Designing a minibinder against Tae4

The target was a T6SS effector amidase of the Tae4 family, from the Vibrio harveyi group.

Target sequence: MTIQLSTLIANYPTQSKEQLFSELKGEWPSLINEDNYNNTCAIRLSIALLKSGIKIPAQYREAISGENDNLIIKVKTMSDFLTDTLGAPFWGMSKQPGQTLDLATTVPGPGILAYHVKWKNATGHFDLWDGQRFIGTGNSEHVKEGYELTLWQLN

Starting minibinder: MESEADAYLRRFIRAMLKPGLSEEEKEEIEASLYNAAQALQQRSRRYSQFFWALRYLWRRARRRGLSREDFLRRYRRVYDRFEKQQ

This is the structural model for those sequences.
């Protein structure tokens, strides 16, 4: 399976959480203030994948009544889907929490870049990485607090 | 260098196939994959990345409780990708 990064970027939703959940309709707007839905990265990547023609099999879907119930909501579920679909990520590195990295020179190429954190309600965050910056809600300051980077490299 | 990488791989395969692995033994396997990736980092990026991918796969298998059969199927895909990168 081949996924073009430029297609994913073109289809990646970057509007605010509030706007995104309103556009999803159904039960989604009622979840705007729910802590369990603060991390939207899996939802946004699901939309980008679906709009790019990539199907999400039922075992990964985490249905909520709305415009599209084919979405993956949890970071761990999306990581499993990416691994099953794109293969294991061939680049990663460990880092000390608090260590500053120049991501543009450290990360070997563009793709889906994840950073892993030890937070009670989240294990990490991922976003599209164009080689210079995150496209969506990724945050270089939050990378500083992480302990590991993972890349599914795309061209 | 290939003999060193082969030694790491053989150690991993032998350890991973052992029946009844404890959580402590599973952690030791994960650490050994990390050590292999680090030891090979300056001498062979290709082998280092291979062991990094295996470590990622192993951690996922531990978290999800994947059967040995499921893990070996996924291992084969990682190995095939590694072979094509020569």
């Amino acid at each position: 399976m081949t996924i073009q990064l430029s297609t994913l970027i073109a289809n990646y939703p970057t509007q605010s959480k509030e706007q995104l959940f309103s556009e999803l309709k159904g039960e989604w707007p009622s979840l705007i203030n729910e802590d369990n839905y603060n991390n939207t990265c899996a939802i946004r990547l699901s939309i980008a994948l679906l709009k790019s023609g990539i199907k999400i099999p039922a075992q990964y879907r985490e249905a909520i009544s709305g415009e599209n119930d084919n979405l993956i909501i949890k970071v761990k579920t999306m990581s499993d889907f990416l691994t099953d679909t794109l293969g294991a990520p061939f680049w990663g590195m460990s880092k000390q929490p608090g260590q500053t990295l120049d991501l543009a020179t450290t990360v070997p190429g563009p793709g889906i870049l994840a950073y892993h954190v030890k937070w009670k309600n989240a294990t990490g965050h991922f976003d599209l990485w164009d080689g210079q910056r995150f496209i969506g809600t990724g945050n270089s300051e939050h990378v500083k607090e992480g302990y590991e980077l993972t890349l599914w490299q795309l061209n | 260098m290939e003999s060193e990488a082969d030694a790491y791989l053989r150690r991993f395969i032998r350890a991973m196939l052992k029946p009844g692995l404890s959580e402590e033994e599973k952690e030791e396997i994960e650490a050994s994959l990390y050590n292999a990736a680090q030891a090979l980092q300056q001498r062979s990026r290709r082998y280092s990345q291979f062991f990094w991918a295996l470590r990622y796969l192993w951690r996922r298998a531990r978290r999800r409780g994947l059967s040995r059969e499921d893990f070996l199927r996924r291992y084969r895909r990682v190995y095939d990708r590694f072979e094509k990168q020569q």

All structures and binding effects described here were computed, and none was measured in a laboratory.

1. When Y56L was applied to the binder, predicted binding went down. Tyr56, on the binder's third helix, had packed against target Pro89, Thr150 and Trp152, whereas the leucine variant could not be placed reliably on the target. Leucine is hydrophobic but shorter, with neither ring nor hydroxyl, so hydrophobicity alone was apparently not enough here.

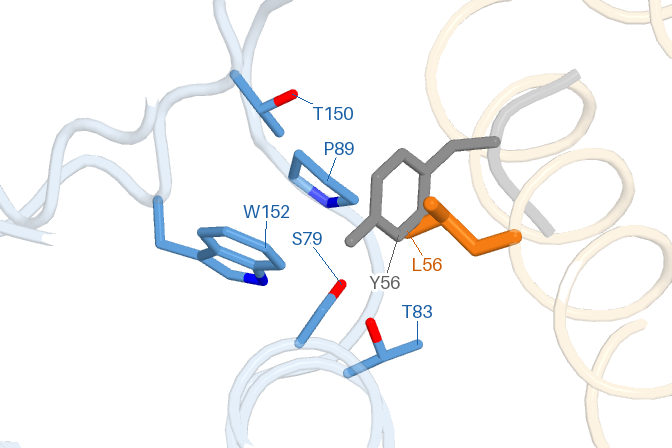
Y56L near target Pro89, Thr150 and Trp152, with the old side chain in gray, the new one in orange and target residues in blue. Each close-up shows one of several predicted models, with close polar atoms joined by dashes; the text counts only contacts that most of the models share.

2. The thing to know about W52Y with Y56F was that the pair weakened the modelled interaction. Binder Trp52, a turn before Tyr56, had lain against target Trp91, Gly92, Met93 and Glu148. Both positions stayed aromatic, yet the variant's binding mode was uncertain. The smaller ring at 52 or the missing hydroxyl at 56 could have been responsible.

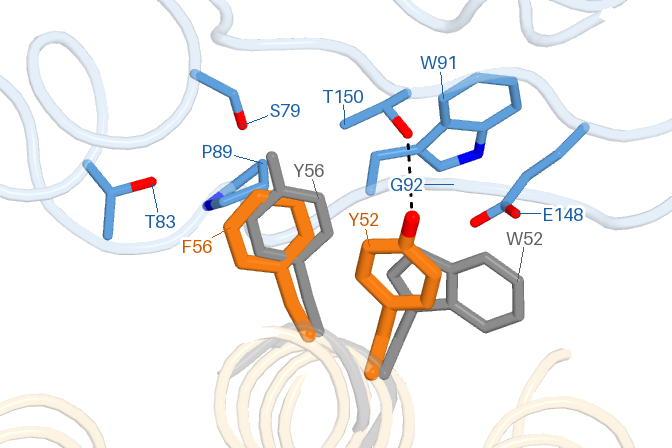
W52Y and Y56F beside target Pro89, Trp91, Gly92, Glu148 and Thr150.

3. Judged against the parent sequence, W52F conferred diminished predicted binding. Tryptophan's broad indole had covered target Trp91 through Met93 and reached Glu148; with phenylalanine, no dependable complex emerged. In this parent, the smaller ring probably covered too little of that surface.

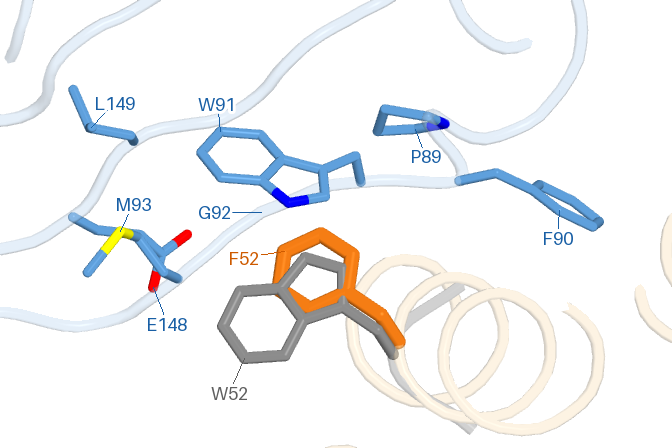
W52F with target Trp91, Gly92, Met93 and Glu148.

4. The combination of Q49L and V78M fell far below the parent in predicted binding. Binder Gln49 on helix 3 and Val78 on helix 4 had both rested against target Phe90, and the variant had no well-defined placement. Leucine and methionine are plausible partners for an aromatic ring, but losing the polar amide or lengthening residue 78 may have spoiled the fit.

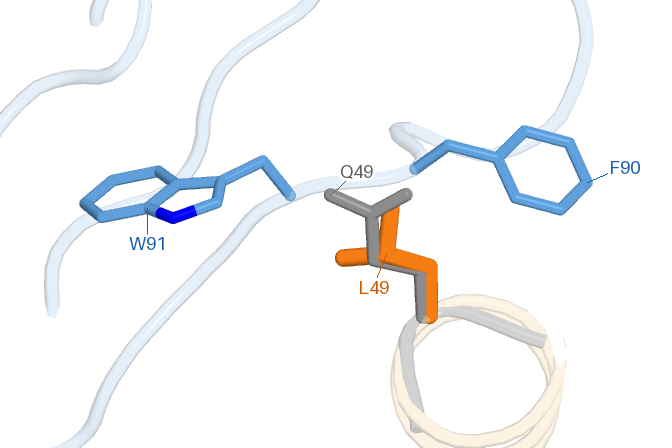
Q49L next to target Phe90 and Trp91.

5. When L66V was introduced into the parent, modelled binding improved. Binder residue 66 lay in the loop between helices 3 and 4 and made no lasting contact with the target as either leucine or valine. Contacts therefore did not explain the gain, though an effect on how the helices sat was conceivable. This variant became the parent sequence.

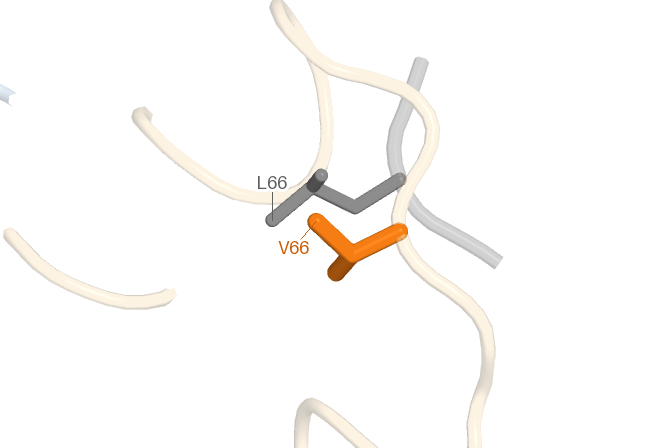
L66V, with no target residue near enough to be drawn.

6. With W52K and R55Q in the binder, binding was expected to weaken greatly. Binder Trp52 had packed on target Gly92, Met93 and Glu148, while its helix 3 neighbor Arg55 formed a salt bridge to that glutamate. The variant found no convincing position. Lysine offered a nearby positive charge, but it evidently could not make up for removing both the ring and the arginine.

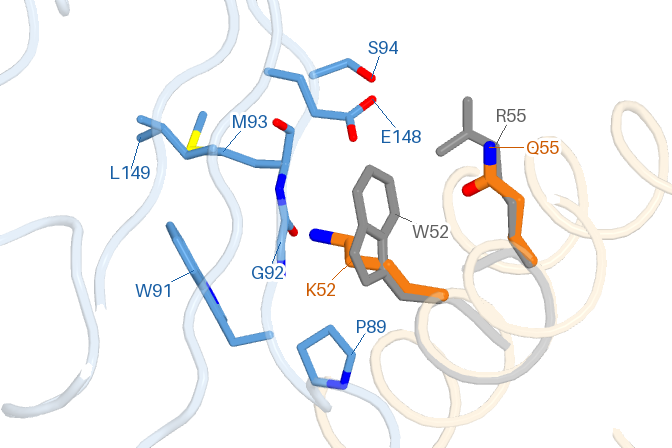
W52K and R55Q laid onto the parent's pose, near target Gly92, Met93 and Glu148.

7. Applying Y56Q and K84A sent predicted binding down. Binder Tyr56 had nestled among target Thr83, Pro89, Thr150 and Trp152, whereas Lys84, near the end of helix 4, had no persistent partner on the target. The new complex was poorly defined. Glutamine can hydrogen-bond but lacks a ring to pack against proline and tryptophan, making it the likelier cause.

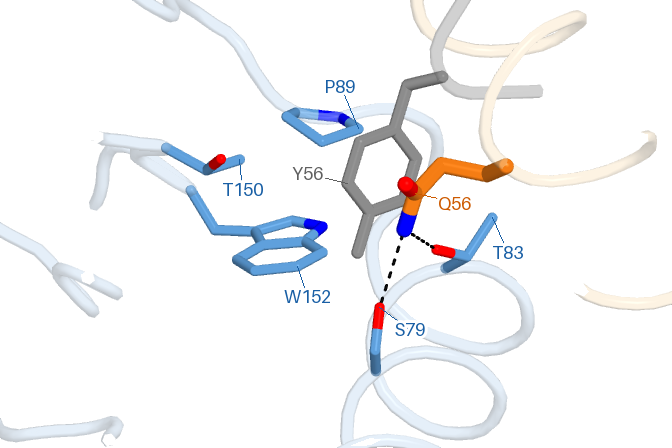
Y56Q among target Thr83, Pro89, Thr150 and Trp152.

8. The point about A53F, Y56F, R63K and R81H was that together they greatly weakened the computed interaction. Binder Ala53 and Arg81 had packed on target Phe90, with Arg81 also hydrogen-bonding to the backbone of target Ala88. Binder Arg63 had paired with target Asp80. No reliable pose remained. A bulky ring at 53 might have crowded the interface, and the shorter residues at 63 and 81 might have missed their partners, but these effects and the loss of the Tyr56 hydroxyl could not be separated.

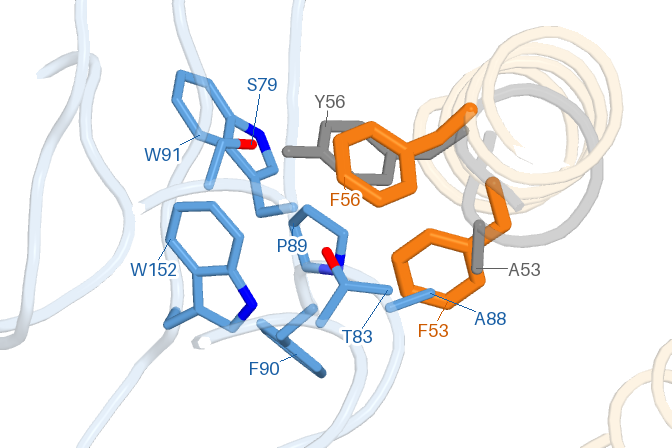
Y56F and A53F near target Pro89, Phe90 and Trp152.

9. Compared with the parent, R45P, Y56D, R64G and V78L conferred much poorer predicted binding. Binder Arg45 had only grazed target Pro108, but Arg64 had formed a salt bridge with target Asp80, and Val78 had packed on target Phe90. The variant's placement was unresolved. Proline and glycine both tend to destabilize helices, and aspartate put a charge where Tyr56 had packed, so there were several plausible causes.

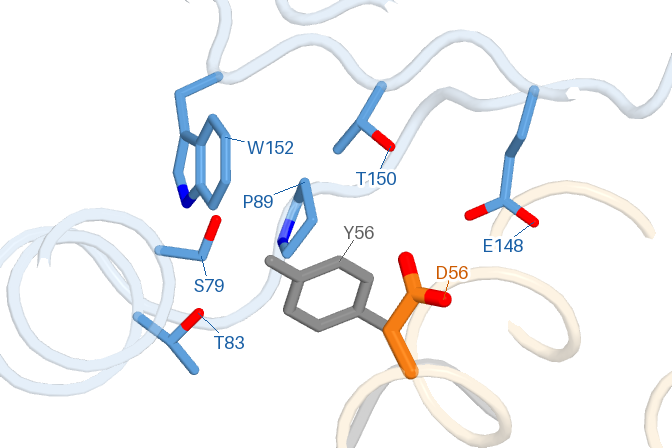
Y56D laid onto the parent's pose, near target Pro89, Glu148, Thr150 and Trp152.

10. The set R45Y, Y56V, L57F and R60I, all on helix 3, badly underperformed the parent in the predictions. Binder Arg45 and Leu57 had only brushed the target, but Arg60 had formed salt bridges with target Asp80 and Asp84 and packed on Thr83. No trustworthy complex was obtained. Isoleucine could not pair with those acids, nor could valine match the reach of Tyr56, and the added rings apparently did not compensate.

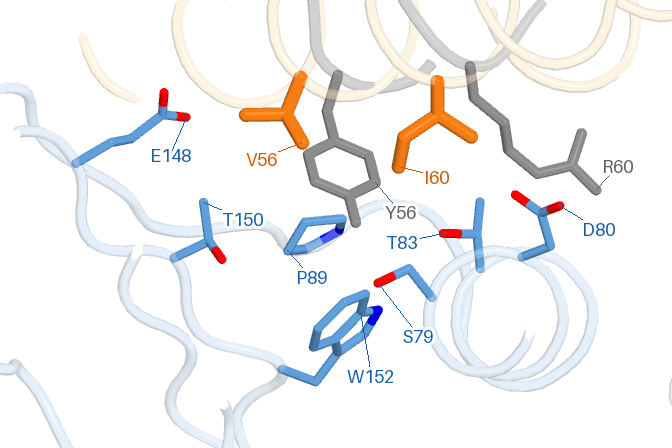
Y56V and R60I near target Asp80, Thr83, Pro89 and Trp152.

11. When A15L, W52F, F82L and K84A entered the parent, predicted binding improved. Binder Phe52 packed on target Phe90, Trp91 and Gly92, where tryptophan had contacted Gly92, Met93 and Glu148. Leu82 on helix 4 kept the old phenylalanine's contact with target Phe90, while binder positions 15 and 84 made no steady contact before or after. Binder Tyr34 gained packing on target Met93 and a hydrogen bond to the Ser94 backbone.

There were costs too: binder Arg74 lost its salt bridge to target Asp84, Arg64 and Val78 lost packing, and Arg63 came near the like charge of target Lys76. Since W52F alone had lowered predicted binding in the starting design, either its effect depended on context or the other mutations outweighed it. All four were carried forward.

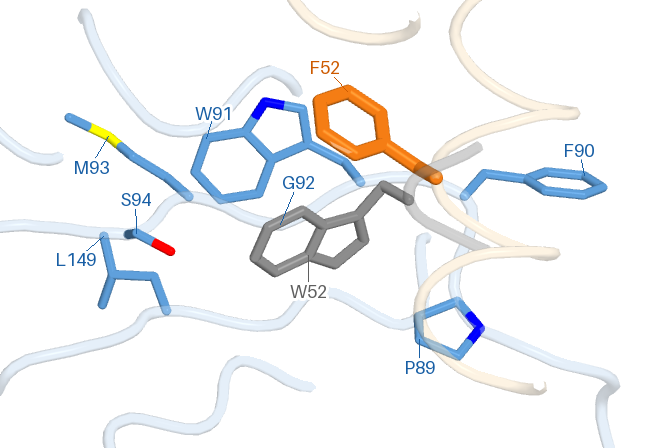
W52F beside target Phe90, Trp91, Gly92 and Met93.

12. With A36I and V78L introduced, modelled binding improved greatly. Binder residue 36, on helix 2, had no steady target contact in either form, and residue 78 merely traded a glancing touch on target Phe90 for one on Ala88. The binder as a whole shifted, however. Its Gln38 now packed on target Ser94, and its Gln41 packed on Met93 and hydrogen-bonded to the Ser94 backbone. Binder Tyr34 gave up its hold on that stretch, and Gln49 left target Phe90. The larger hydrophobic side chains may have acted indirectly by reseating the helices. Both joined the parent sequence.

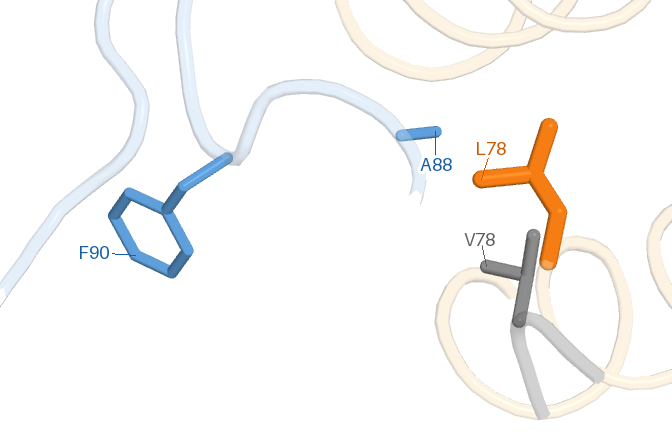
V78L near target Ala88 and Phe90.

13. Once Q41A, R45F, R63A and R74N were applied, predicted binding went down steeply. Binder Gln41 had hydrogen-bonded to the backbone and side chain of target Ser94. Binder Arg63 and Arg74 had formed salt bridges with target Asp80 and Asp84, respectively, while Arg45 scarcely reached target Trp91. The variant lacked a credible pose, probably because short, neutral replacements removed polar anchors across the interface at once.

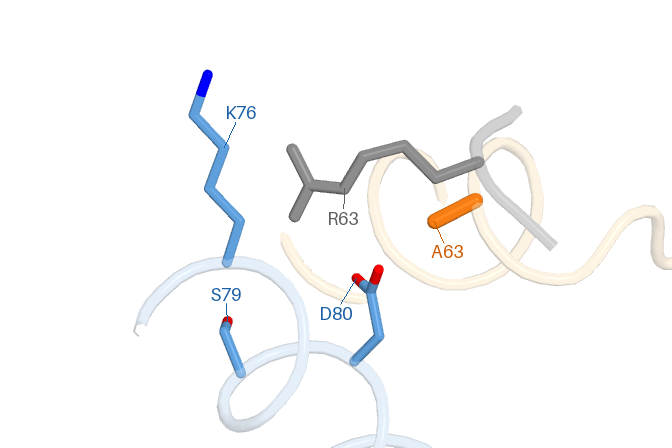
R63A laid onto the parent's pose, near target Lys76, Ser79 and Asp80.

14. What mattered about Q41M, F52Y, R74P and R81M was that they severely weakened the predicted interaction. Methionine could not reproduce the hydrogen bonds from binder Gln41 to target Ser94, or from binder Arg81 to the target Pro89 backbone. Proline removed the pairing with target Asp84 and may have distorted helix 4. With the complex left uncertain, the effect of adding a hydroxyl to binder Phe52, which had packed on target Gly92 and Glu148, was unknown.

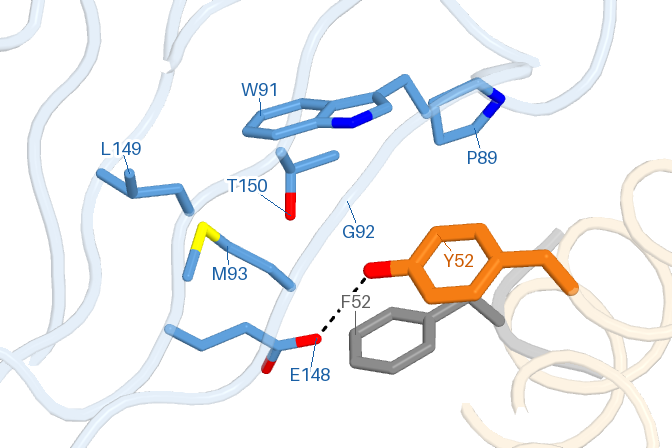
F52Y near target Trp91, Gly92, Met93 and Glu148.

15. Judged against the parent, Y56Q with R60A gave greatly diminished predicted binding. Besides its packing, binder Tyr56 had by now formed hydrogen bonds to target Glu148 and Thr150. Binder Arg60 had packed on target Thr83 and paired with Asp84. The variant could not be positioned with confidence, consistent with losing an aromatic anchor and a salt bridge on successive turns of helix 3.

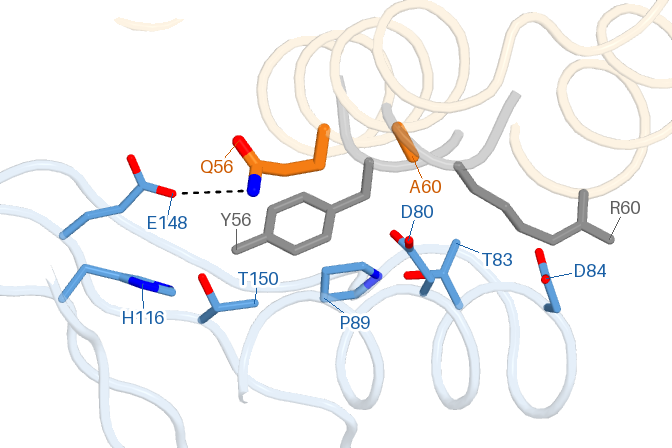
Y56Q and R60A near target Thr83, Asp84, Pro89, Glu148 and Thr150.

16. The pair A5I and Q38V outperformed the parent in computed binding. Binder residue 5, on helix 1, made no sustained target contact before or after, and Val38 packed on target Ser94 as glutamine had, suggesting that this contact needed no amide. Binder Arg60 gained a hydrogen bond to target Tyr60, while binder Tyr56 lost its bond to target Glu148. These small changes did not clearly explain the gain. Both mutations were kept.

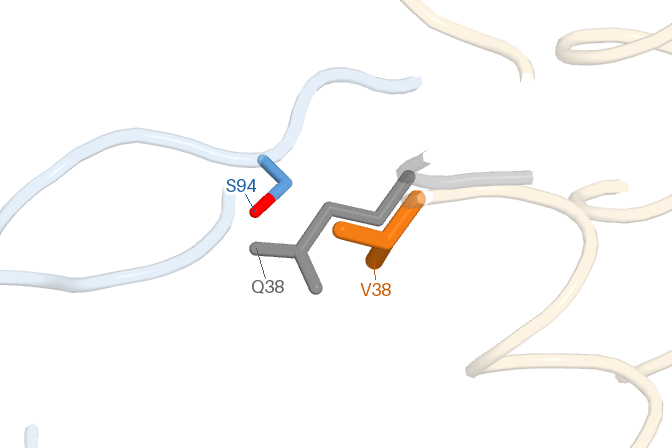
Q38V beside target Ser94.

17. When Y56A and R64G were introduced, predicted binding was weakened by a wide margin. Binder Ala56 packed only on target Thr83, abandoning Pro89, Thr150 and Trp152. Gly64 kept none of the arginine's interactions: a salt bridge to target Asp80, packing on Tyr60, and hydrogen bonds to Thr77 and the Gln59 backbone. The binder shifted, with its Val38 and Gln41 leaving target Ser94 and its Tyr34 engaging target Met93, Glu148 and Leu149. The new contacts were apparently a poor exchange for the long side chains removed.

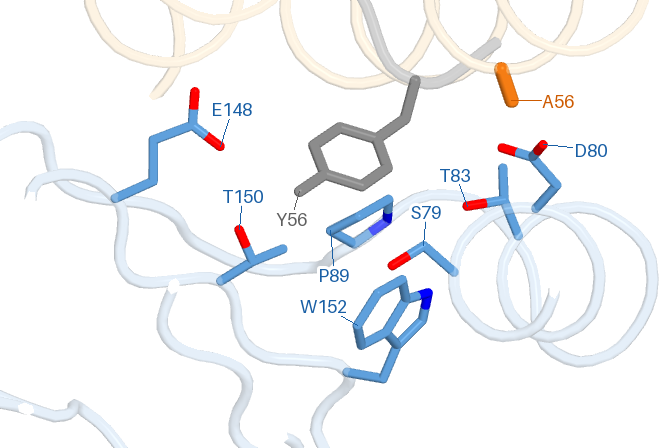
Y56A near target Thr83, Pro89, Thr150 and Trp152.

The best design overall was variant 16, which carried A5I, A15L, A36I, Q38V, W52F, L66V, V78L, F82L and K84A. It was predicted to bind far better than the starting design, through a confidently modelled interface.

Final sequence: MESEIDAYLRRFIRLMLKPGLSEEEKEEIEASLYNIAVALQQRSRRYSQFFFALRYLWRRARRRGVSREDFLRRYRRLYDRLEAQQ

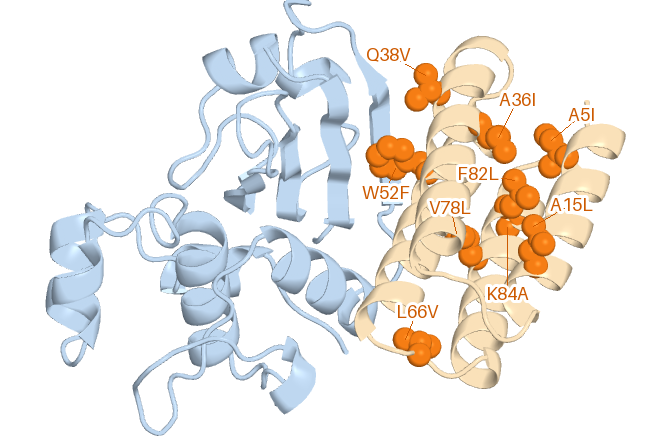
The whole final complex, with the target in pale blue, the binder in pale orange and side chains that differ from the start as orange spheres.

The predictions favored a binder with aromatic residues at the center of helix 3. Tyr56 packed against target Pro89, Thr150 and Trp152 and hydrogen-bonded to Thr150. Every variant that replaced it fared worse, although only leucine was tried alone. Binder position 52, over target Gly92 and Glu148, suited tryptophan at first and phenylalanine in the later context.

Around these rings, the predictions favored long, positively charged side chains facing the target's acids: binder Arg55 to Glu148, Arg63 and Arg64 to Asp80, and Arg60 and Arg74 to Asp84. Hydrogen bonds to the target backbone added further anchors, from binder Gln41 to Ser94, Gln49 to Gly92 and Arg81 to Pro89. Binder Val38 and Leu57 supplied nonpolar packing on target Ser94 and Ala88. Support for these positions came from contacts and combined mutations, so their individual worth remained uncertain.

The predictions argued against losing the tyrosine at 56, stripping out the arginines or Gln41, and placing proline or glycine in the binding helices. They favored keeping those anchors while varying hydrophobic side chains at the edge of the interface or away from it, as every improved variant had done.